Nanobody design against the acyl carrier protein of Stutzerimonas nitrititolerans

The serine of the Asp-Ser-Leu motif, where acyl carrier proteins typically carry their phosphopantetheine arm, is the landmark of this site. On the Stutzerimonas nitrititolerans protein targeted here, it begins a largely hydrophobic helical stretch ringed by acidic residues. All structures and binding effects below are computational predictions, and none is a measurement.

Target sequence: MAIVTSQEIKNAFLKANVDFDINTLKADVAFREQGVDSLDFATLLLSIEEAFGVSIPDDKMESLQTIDQICSFVVEHTA

Starting nanobody (VHH): QVQLVESGGGLVQAGGSLRLSCAASGSSFIILIQGWYRQAPGKQRELVATIDSRGRITYADSVKGRFTISRDNAKNTVYLQMNSLKPEDTAVYYCRHWVIPEDPLRSYWGQGTQVTVSS

In silico complex, binder last:
Amino acid sequence: MAIVTSQEIKNAFLKANVDFDINTLKADVAFREQGVDSLDFATLLLSIEEAFGVSIPDDKMESLQTIDQICSFVVEHTA
Amino acid sequence: QVQLVESGGGLVQAGGSLRLSCAASGSSFIILIQGWYRQAPGKQRELVATIDSRGRITYADSVKGRFTISRDNAKNTVYLQMNSLKPEDTAVYYCRHWVIPEDPLRSYWGQGTQVTVSS
Repeated sequence: MAIVTSQEIKNAFLKANVDFDINTLKADVAFREQGVDSLDFATLLLSIEEAFGVSIPDDKMESLQTIDQICSFVVEHTA
Repeated sequence: QVQLVESGGGLVQAGGSLRLSCAASGSSFIILIQGWYRQAPGKQRELVATIDSRGRITYADSVKGRFTISRDNAKNTVYLQMNSLKPEDTAVYYCRHWVIPEDPLRSYWGQGTQVTVSS
């Protein structure tokens, strides 16, 4: 069973150029509720595409509002 | 809504230079991130360079020191200056803009422009 943990997602975020401490993120809370602005959100999604070799469709970007949701997306879209 | 128009591709000898441009047009958008990607035949598309709305820049290791990303905010245009070109830089180059319309975050891609570097 393929598993991508919240820590692996956070590790990918560490390479992103964002203005907040990645380690403060809660995995089941929406990014906007944790003070992540639109630029940083886009930057986090870009870092996921690059780290896991996935392409995030425009119609999925709103559904990826938590680390847990990103984990599920990455598992589903990587072999 | 947002249209991206790429230009500047072409055929060049190894060691030469090209400058790609990507002009954005459309109504009521704020640009967050502008980037260049490339895809060579039989290979996966790869990120080449980005510049964000705060002026932060990234480059792929394979192009550092040779390529420079820049922008002209007055023209909503992003550029990629490609120097010291090598045959392995041969690819279709795509621009991508991450924007905020009034609704959710979106990204837009250009059609791509061919860059061919002969040895």

Numbering runs sequentially along each chain, not by an antibody scheme. At the start, binder L32 and I33 in CDR1 and W98 and L105 in CDR3 cover the target surface from S38 to L46, with the CDR3 pair also reaching M61. Binder R54 and R56 in CDR2 face the acidic patch around target D19, R96 in CDR3 pairs with target E49, and binder residues 104 to 107 run past target D58 and E62. Every substitution is in the binder, and each design is compared with the parent, meaning the best design so far.

For R96W, predicted binding to the target is lower. The CDR3 arginine forms a salt bridge with target E49, whereas tryptophan lies against target L46 and leaves the glutamate without that partner. Binder Y37 gains a hydrogen bond to target E50, but the new contacts apparently do not make up for the lost charge pair.

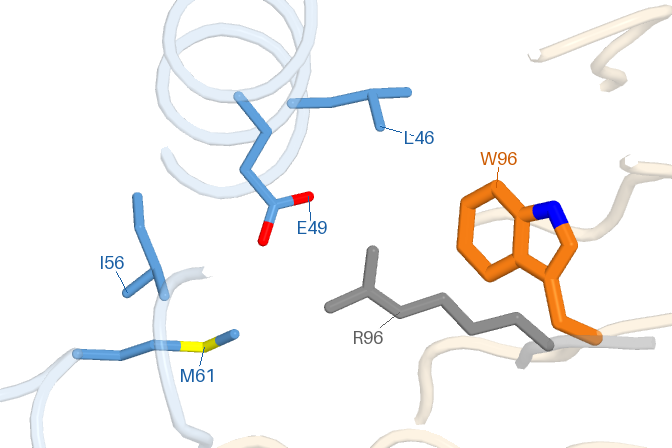
R96W near target L46, E49, I56 and M61, with the old side chain gray, the new one orange and target residues blue. Each close-up shows one of several predicted models, with close polar atoms joined by dashes; a bond that most other predictions lack is treated as absent in the text.

With R56N+S107N, binding is expected to stay level with the parent. In CDR2, asparagine 56 still touches target N17 but gives up the hydrogen bond to its backbone and the salt bridges to D19 and D40. In CDR3, asparagine 107 keeps the backbone hydrogen bond to target D58, adds a side-chain one and contacts M61. A loss and a gain may cancel, or both may be small.

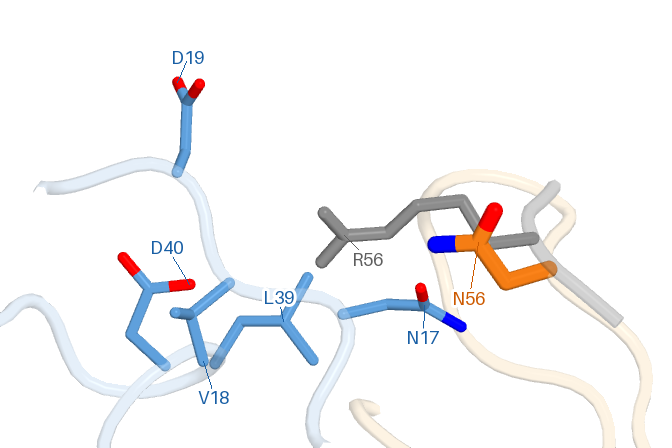
R56N near target N17, D19 and D40.

L105Y+S107Y and the parent are predicted to bind about the same. Tyrosine 105 retains the leucine's contacts with target F41 and M61 and trades A42 for a hydrogen bond to S38. Tyrosine 107 loses the backbone bond to target D58, bonds to the backbone of I56 and rests against I56, D58 and M61. This part of CDR3 seems to have room for rings, without a net benefit.

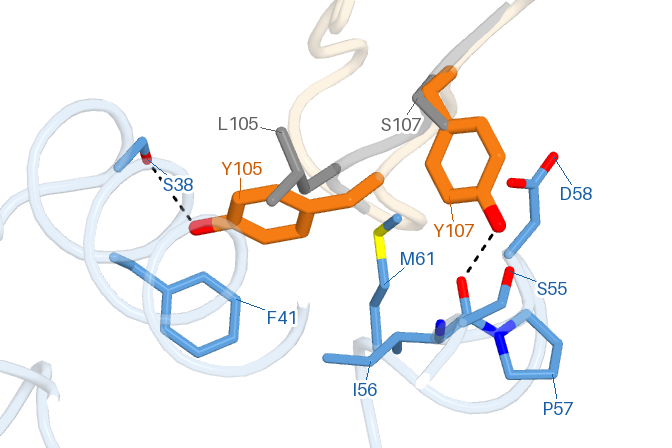
L105Y+S107Y near target S38, F41, I56, D58 and M61.

For T58V+S107N, computed binding is steady. Binder position 58 in CDR2 only grazes target N17, whether threonine or valine. Asparagine 107 again adds a side-chain hydrogen bond to target D58, which suggests that this bond alone is worth little.

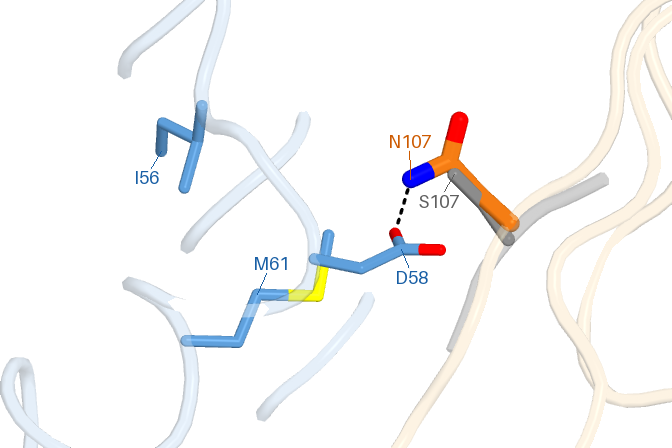
S107N near target I56, D58 and M61.

With R96D, binding is expected to fall far below that of the parent, and the complex can no longer be modelled reliably. Aspartate puts a negative charge where arginine paired with target E49, so attraction probably turns into repulsion.

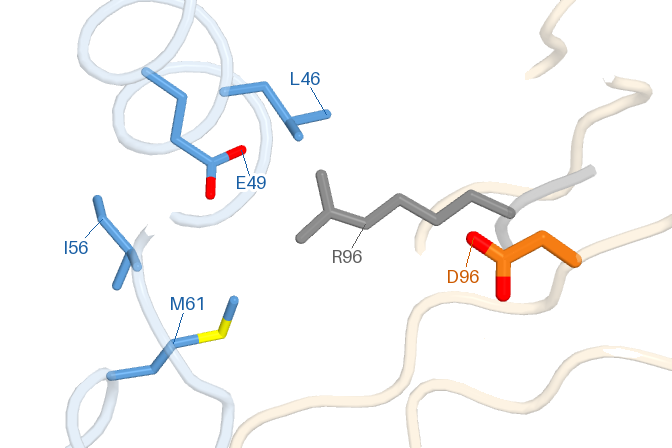
R96D near target L46, E49, I56 and M61.

I100V is predicted to bind much like the parent. The CDR3 isoleucine just brushes target S38, and the shorter valine makes no consistent contact, so there seems to be little to lose.

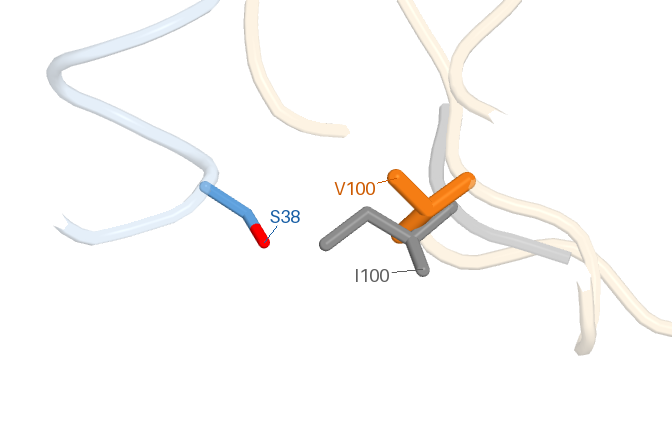
I100V near target S38.

For I33D, predicted binding is far lower, and no dependable binding mode emerges. The CDR1 isoleucine sits against target L39, A42, T43 and L46, in the middle of the hydrophobic face. A carboxylate there would have to shed water with no positive partner to compensate, a likely cause of the drop.

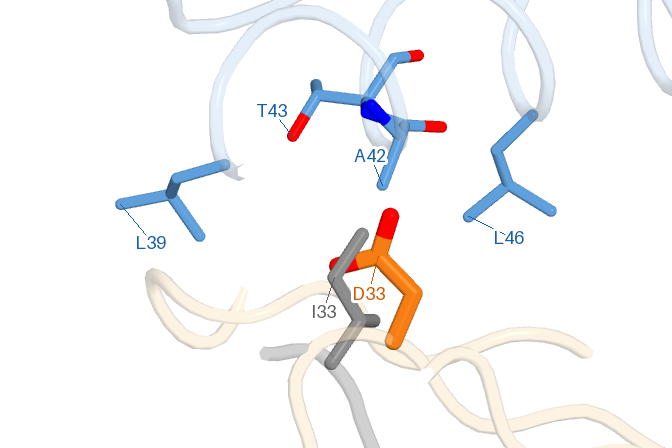
I33D near target L39, A42, T43 and L46.

With R96Y+W98V, binding is expected to decrease relative to the parent. Tyrosine 96 has no lasting target contact to replace the E49 salt bridge. Tryptophan 98 spans target A42, L45, L46 and M61, while valine scarcely reaches A42. Binder I33 also loses target L39 and T43, and binder L105 loses M61. The whole hydrophobic core appears to loosen, though the two substitutions cannot be separated.

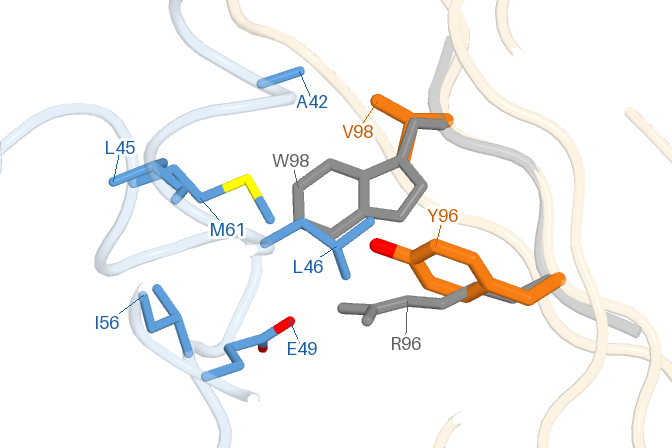
R96Y+W98V near target A42, L45, L46, E49 and M61.

P104R+S107T is predicted to bind much more tightly than the parent. In CDR3, arginine 104 lies against target E62 as the proline did, now bringing a positive charge to the acidic rim. Threonine 107 keeps the backbone bond to target D58 and adds a side-chain hydrogen bond to it and contact with M61. Asparagine made similar contacts without an overall gain, so these do not readily explain the result, and neither substitution is tested alone. Both are carried forward as the new parent, in which binder R54 pairs with target D37 and D40 as well as D19, and binder W98 also touches target E49.

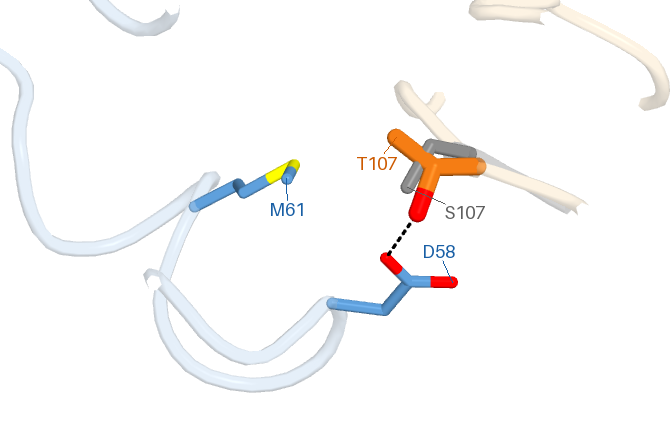
S107T near target D58 and M61.

For L32F+L105F, computed binding is lower. Phenylalanine 32 in CDR1 meets target S38 and L39 just as leucine does. Phenylalanine 105 keeps target F41 and the backbone bond to E62, but shifts from A42 and M61 toward S38 and E62. Binder I33 loses target T43 and binder W98 loses E49, so the added bulk may nudge the core out of place.

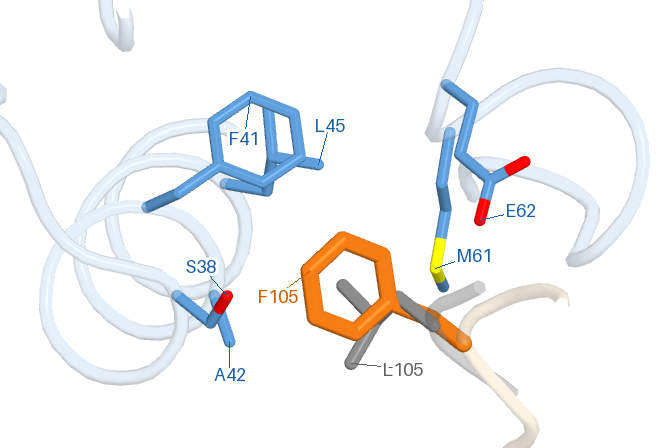
L105F near target S38, F41, A42, M61 and E62.

With R54N+R96L, binding is expected to drop sharply relative to the parent, and the binder has no reliable placement. Arginine 54 lies on target L39 and pairs with D19, D37 and D40, while arginine 96 pairs with E49. Neutral replacements remove charge pairing at both ends of the hydrophobic face, a plausible cause, although each one's share is unknown.

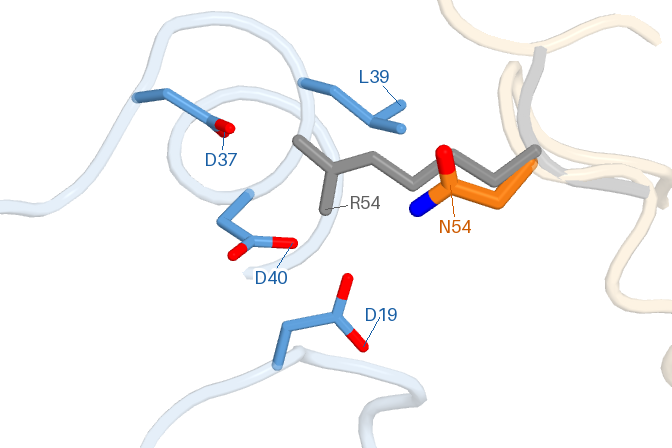
R54N near target D19, D37, L39 and D40, with the variant laid onto the earlier design's pose.

R56N+T107G is predicted to bind more weakly than the parent. Asparagine 56 again keeps only a contact with target N17, losing the backbone hydrogen bond and the D19 and D40 salt bridges, and binder R54 lets go of D19 too. Glycine 107 retains only the backbone bond to target D58. Since R56N was tolerated alongside S107N, the cost may come from stripping position 107 or from weakening both regions together.

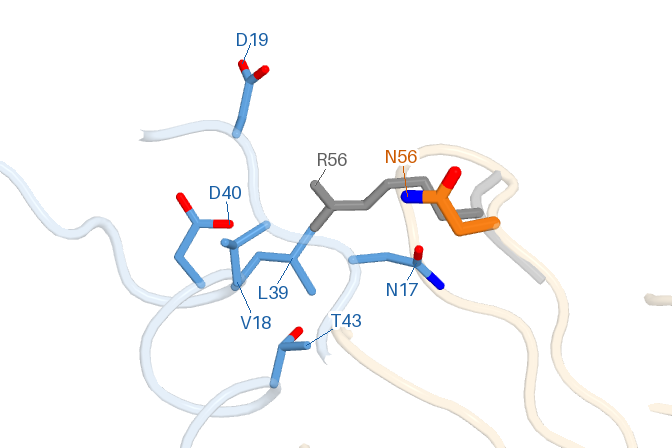
R56N near target N17, D19 and D40.

For P101L, predicted binding is higher. Neither proline nor leucine at this CDR3 position makes steady contact with the target, so contacts do not explain the gain. Removing proline's backbone constraint may help the loop settle, but that is conjecture. P101L joins P104R+S107T in the new parent.

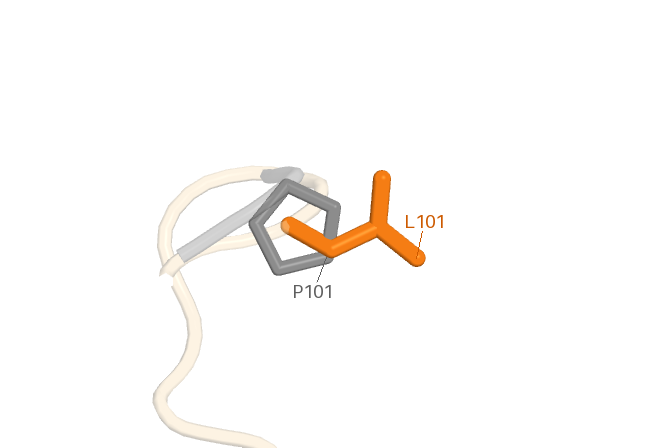
P101L, with no target residue close enough to be drawn.

With I33V+R106G, binding is expected to decrease relative to the parent. Valine is one carbon shorter than isoleucine and only skims target L39, A42, T43 and L46. Position 106 in CDR3 has marginal contact with target D58 as either arginine or glycine. Looser packing at 33 is the visible change, though the lost charge and added flexibility at 106 could contribute.

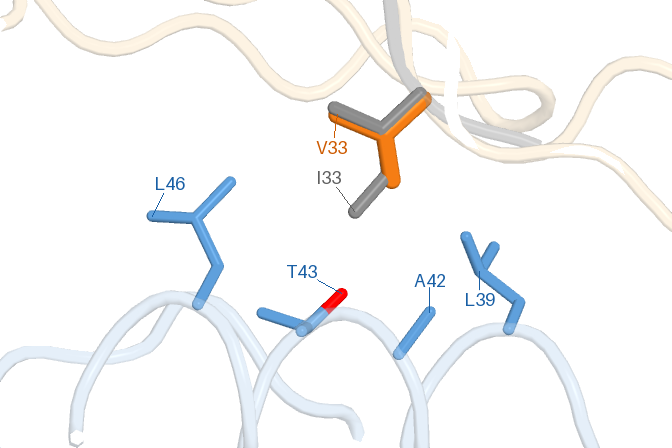
I33V near target L39, A42, T43 and L46.

R54K and the parent are predicted to bind about equally. Lysine keeps the salt bridge to target D19 and the contact with L39 but drops those to D37 and D40. A positive charge on a long side chain seems sufficient here. The parent keeps its arginine.

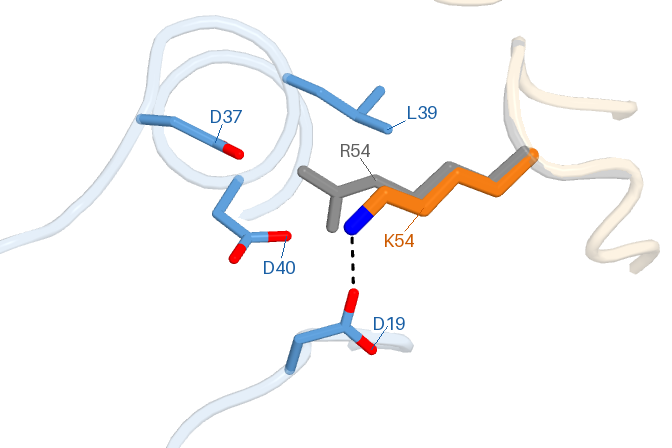
R54K near target D19, D37, L39 and D40.

For I33D+R106H, computed binding is far lower, with no trustworthy model of the complex. Aspartate again replaces the isoleucine that covers target L39, A42, T43 and L46, while histidine replaces an arginine that only grazes target D58. I33D alone had a similar effect on an earlier parent, so it probably accounts for this one.

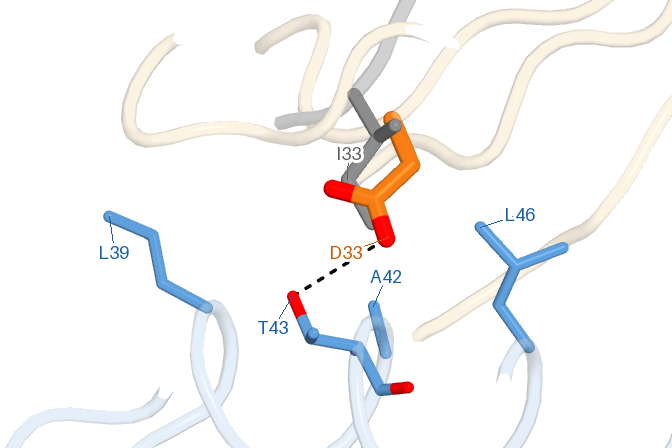
I33D near target L39, A42, T43 and L46.

With R96T, binding is expected to decrease relative to the parent. Threonine is short and neutral, loses the salt bridge to target E49 and finds no stable contact. Binder Y37 gains a hydrogen bond to target E50 and binder R106 settles against D58, while binder T107 loses M61. As with tryptophan, adjustments elsewhere do not appear to replace the charge pair.

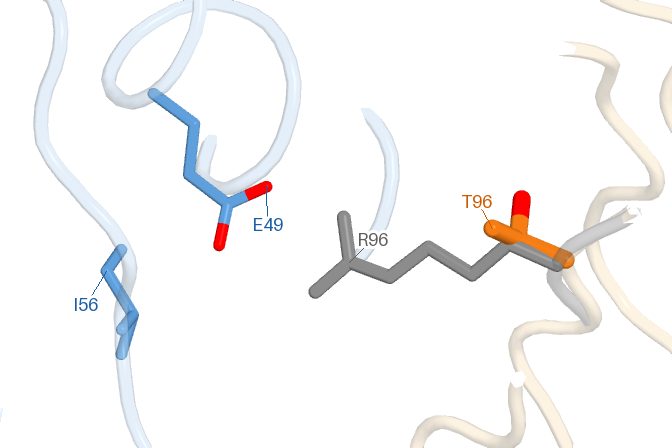
R96T near target E49 and I56.

I33L+W98F is predicted to bind more weakly than the parent. Leucine 33 keeps only target L46, losing L39, A42 and T43. Phenylalanine 98 keeps target A42 and L46 but no longer reaches L45, E49 or M61. Both substitutions preserve hydrophobicity, which suggests that shape and reach also matter in the core, although their effects cannot be told apart.

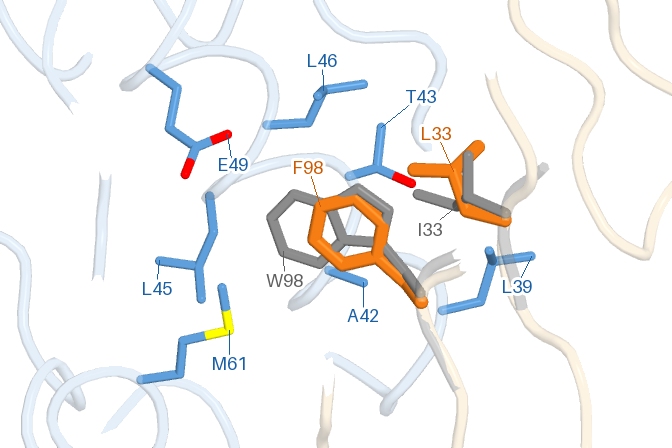
I33L+W98F near target L39, A42, T43, L45, L46, E49 and M61.

The best design overall is P101L+P104R+S107T, predicted to bind far better than the starting nanobody. Its interface is modelled with confidence, and in it binder R104 forms a salt bridge with target E62.

Final sequence: QVQLVESGGGLVQAGGSLRLSCAASGSSFIILIQGWYRQAPGKQRELVATIDSRGRITYADSVKGRFTISRDNAKNTVYLQMNSLKPEDTAVYYCRHWVILEDRLRTYWGQGTQVTVSS

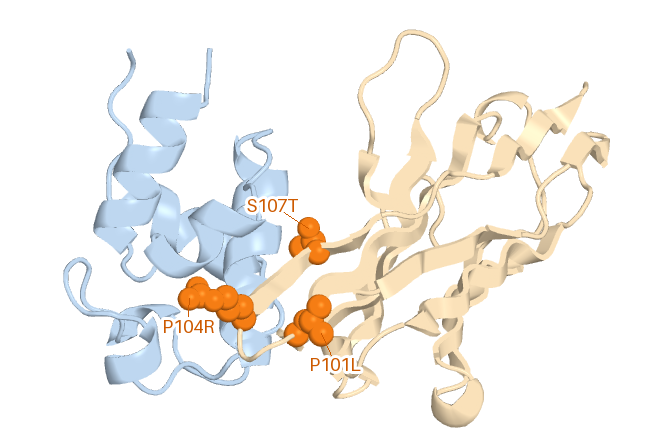
The final complex, with the target pale blue, the binder pale orange and the side chains that differ from the start as orange spheres.

The predictions favor a closely fitted hydrophobic center surrounded by positive charge. In the center, they favor binder I33 against target L39, A42, T43 and L46, and the large ring of binder W98 reaching across to L45 and M61. Binder L32 and L105 complete the patch. Tyrosine at 105 is tolerated alongside S107Y, but phenylalanine at both 32 and 105 is disfavored.

Around the rim, they favor arginine at binder 96 for target E49, since every design replacing it fares worse, and arginine or lysine at 54 for target D19. Arginine at 56 is the safer choice, though the evidence is mixed. In CDR3, they favor arginine at 104 beside target E62 together with threonine at 107 beside D58 and M61, plus leucine at 101, which has no steady target contact. Binder positions 58 and 100 accept valine with little predicted change. The main things to avoid are aspartate at 33 or 96, removing the positive charges at 54 and 96 together, and shrinking or reshaping the side chains at 33 and 98.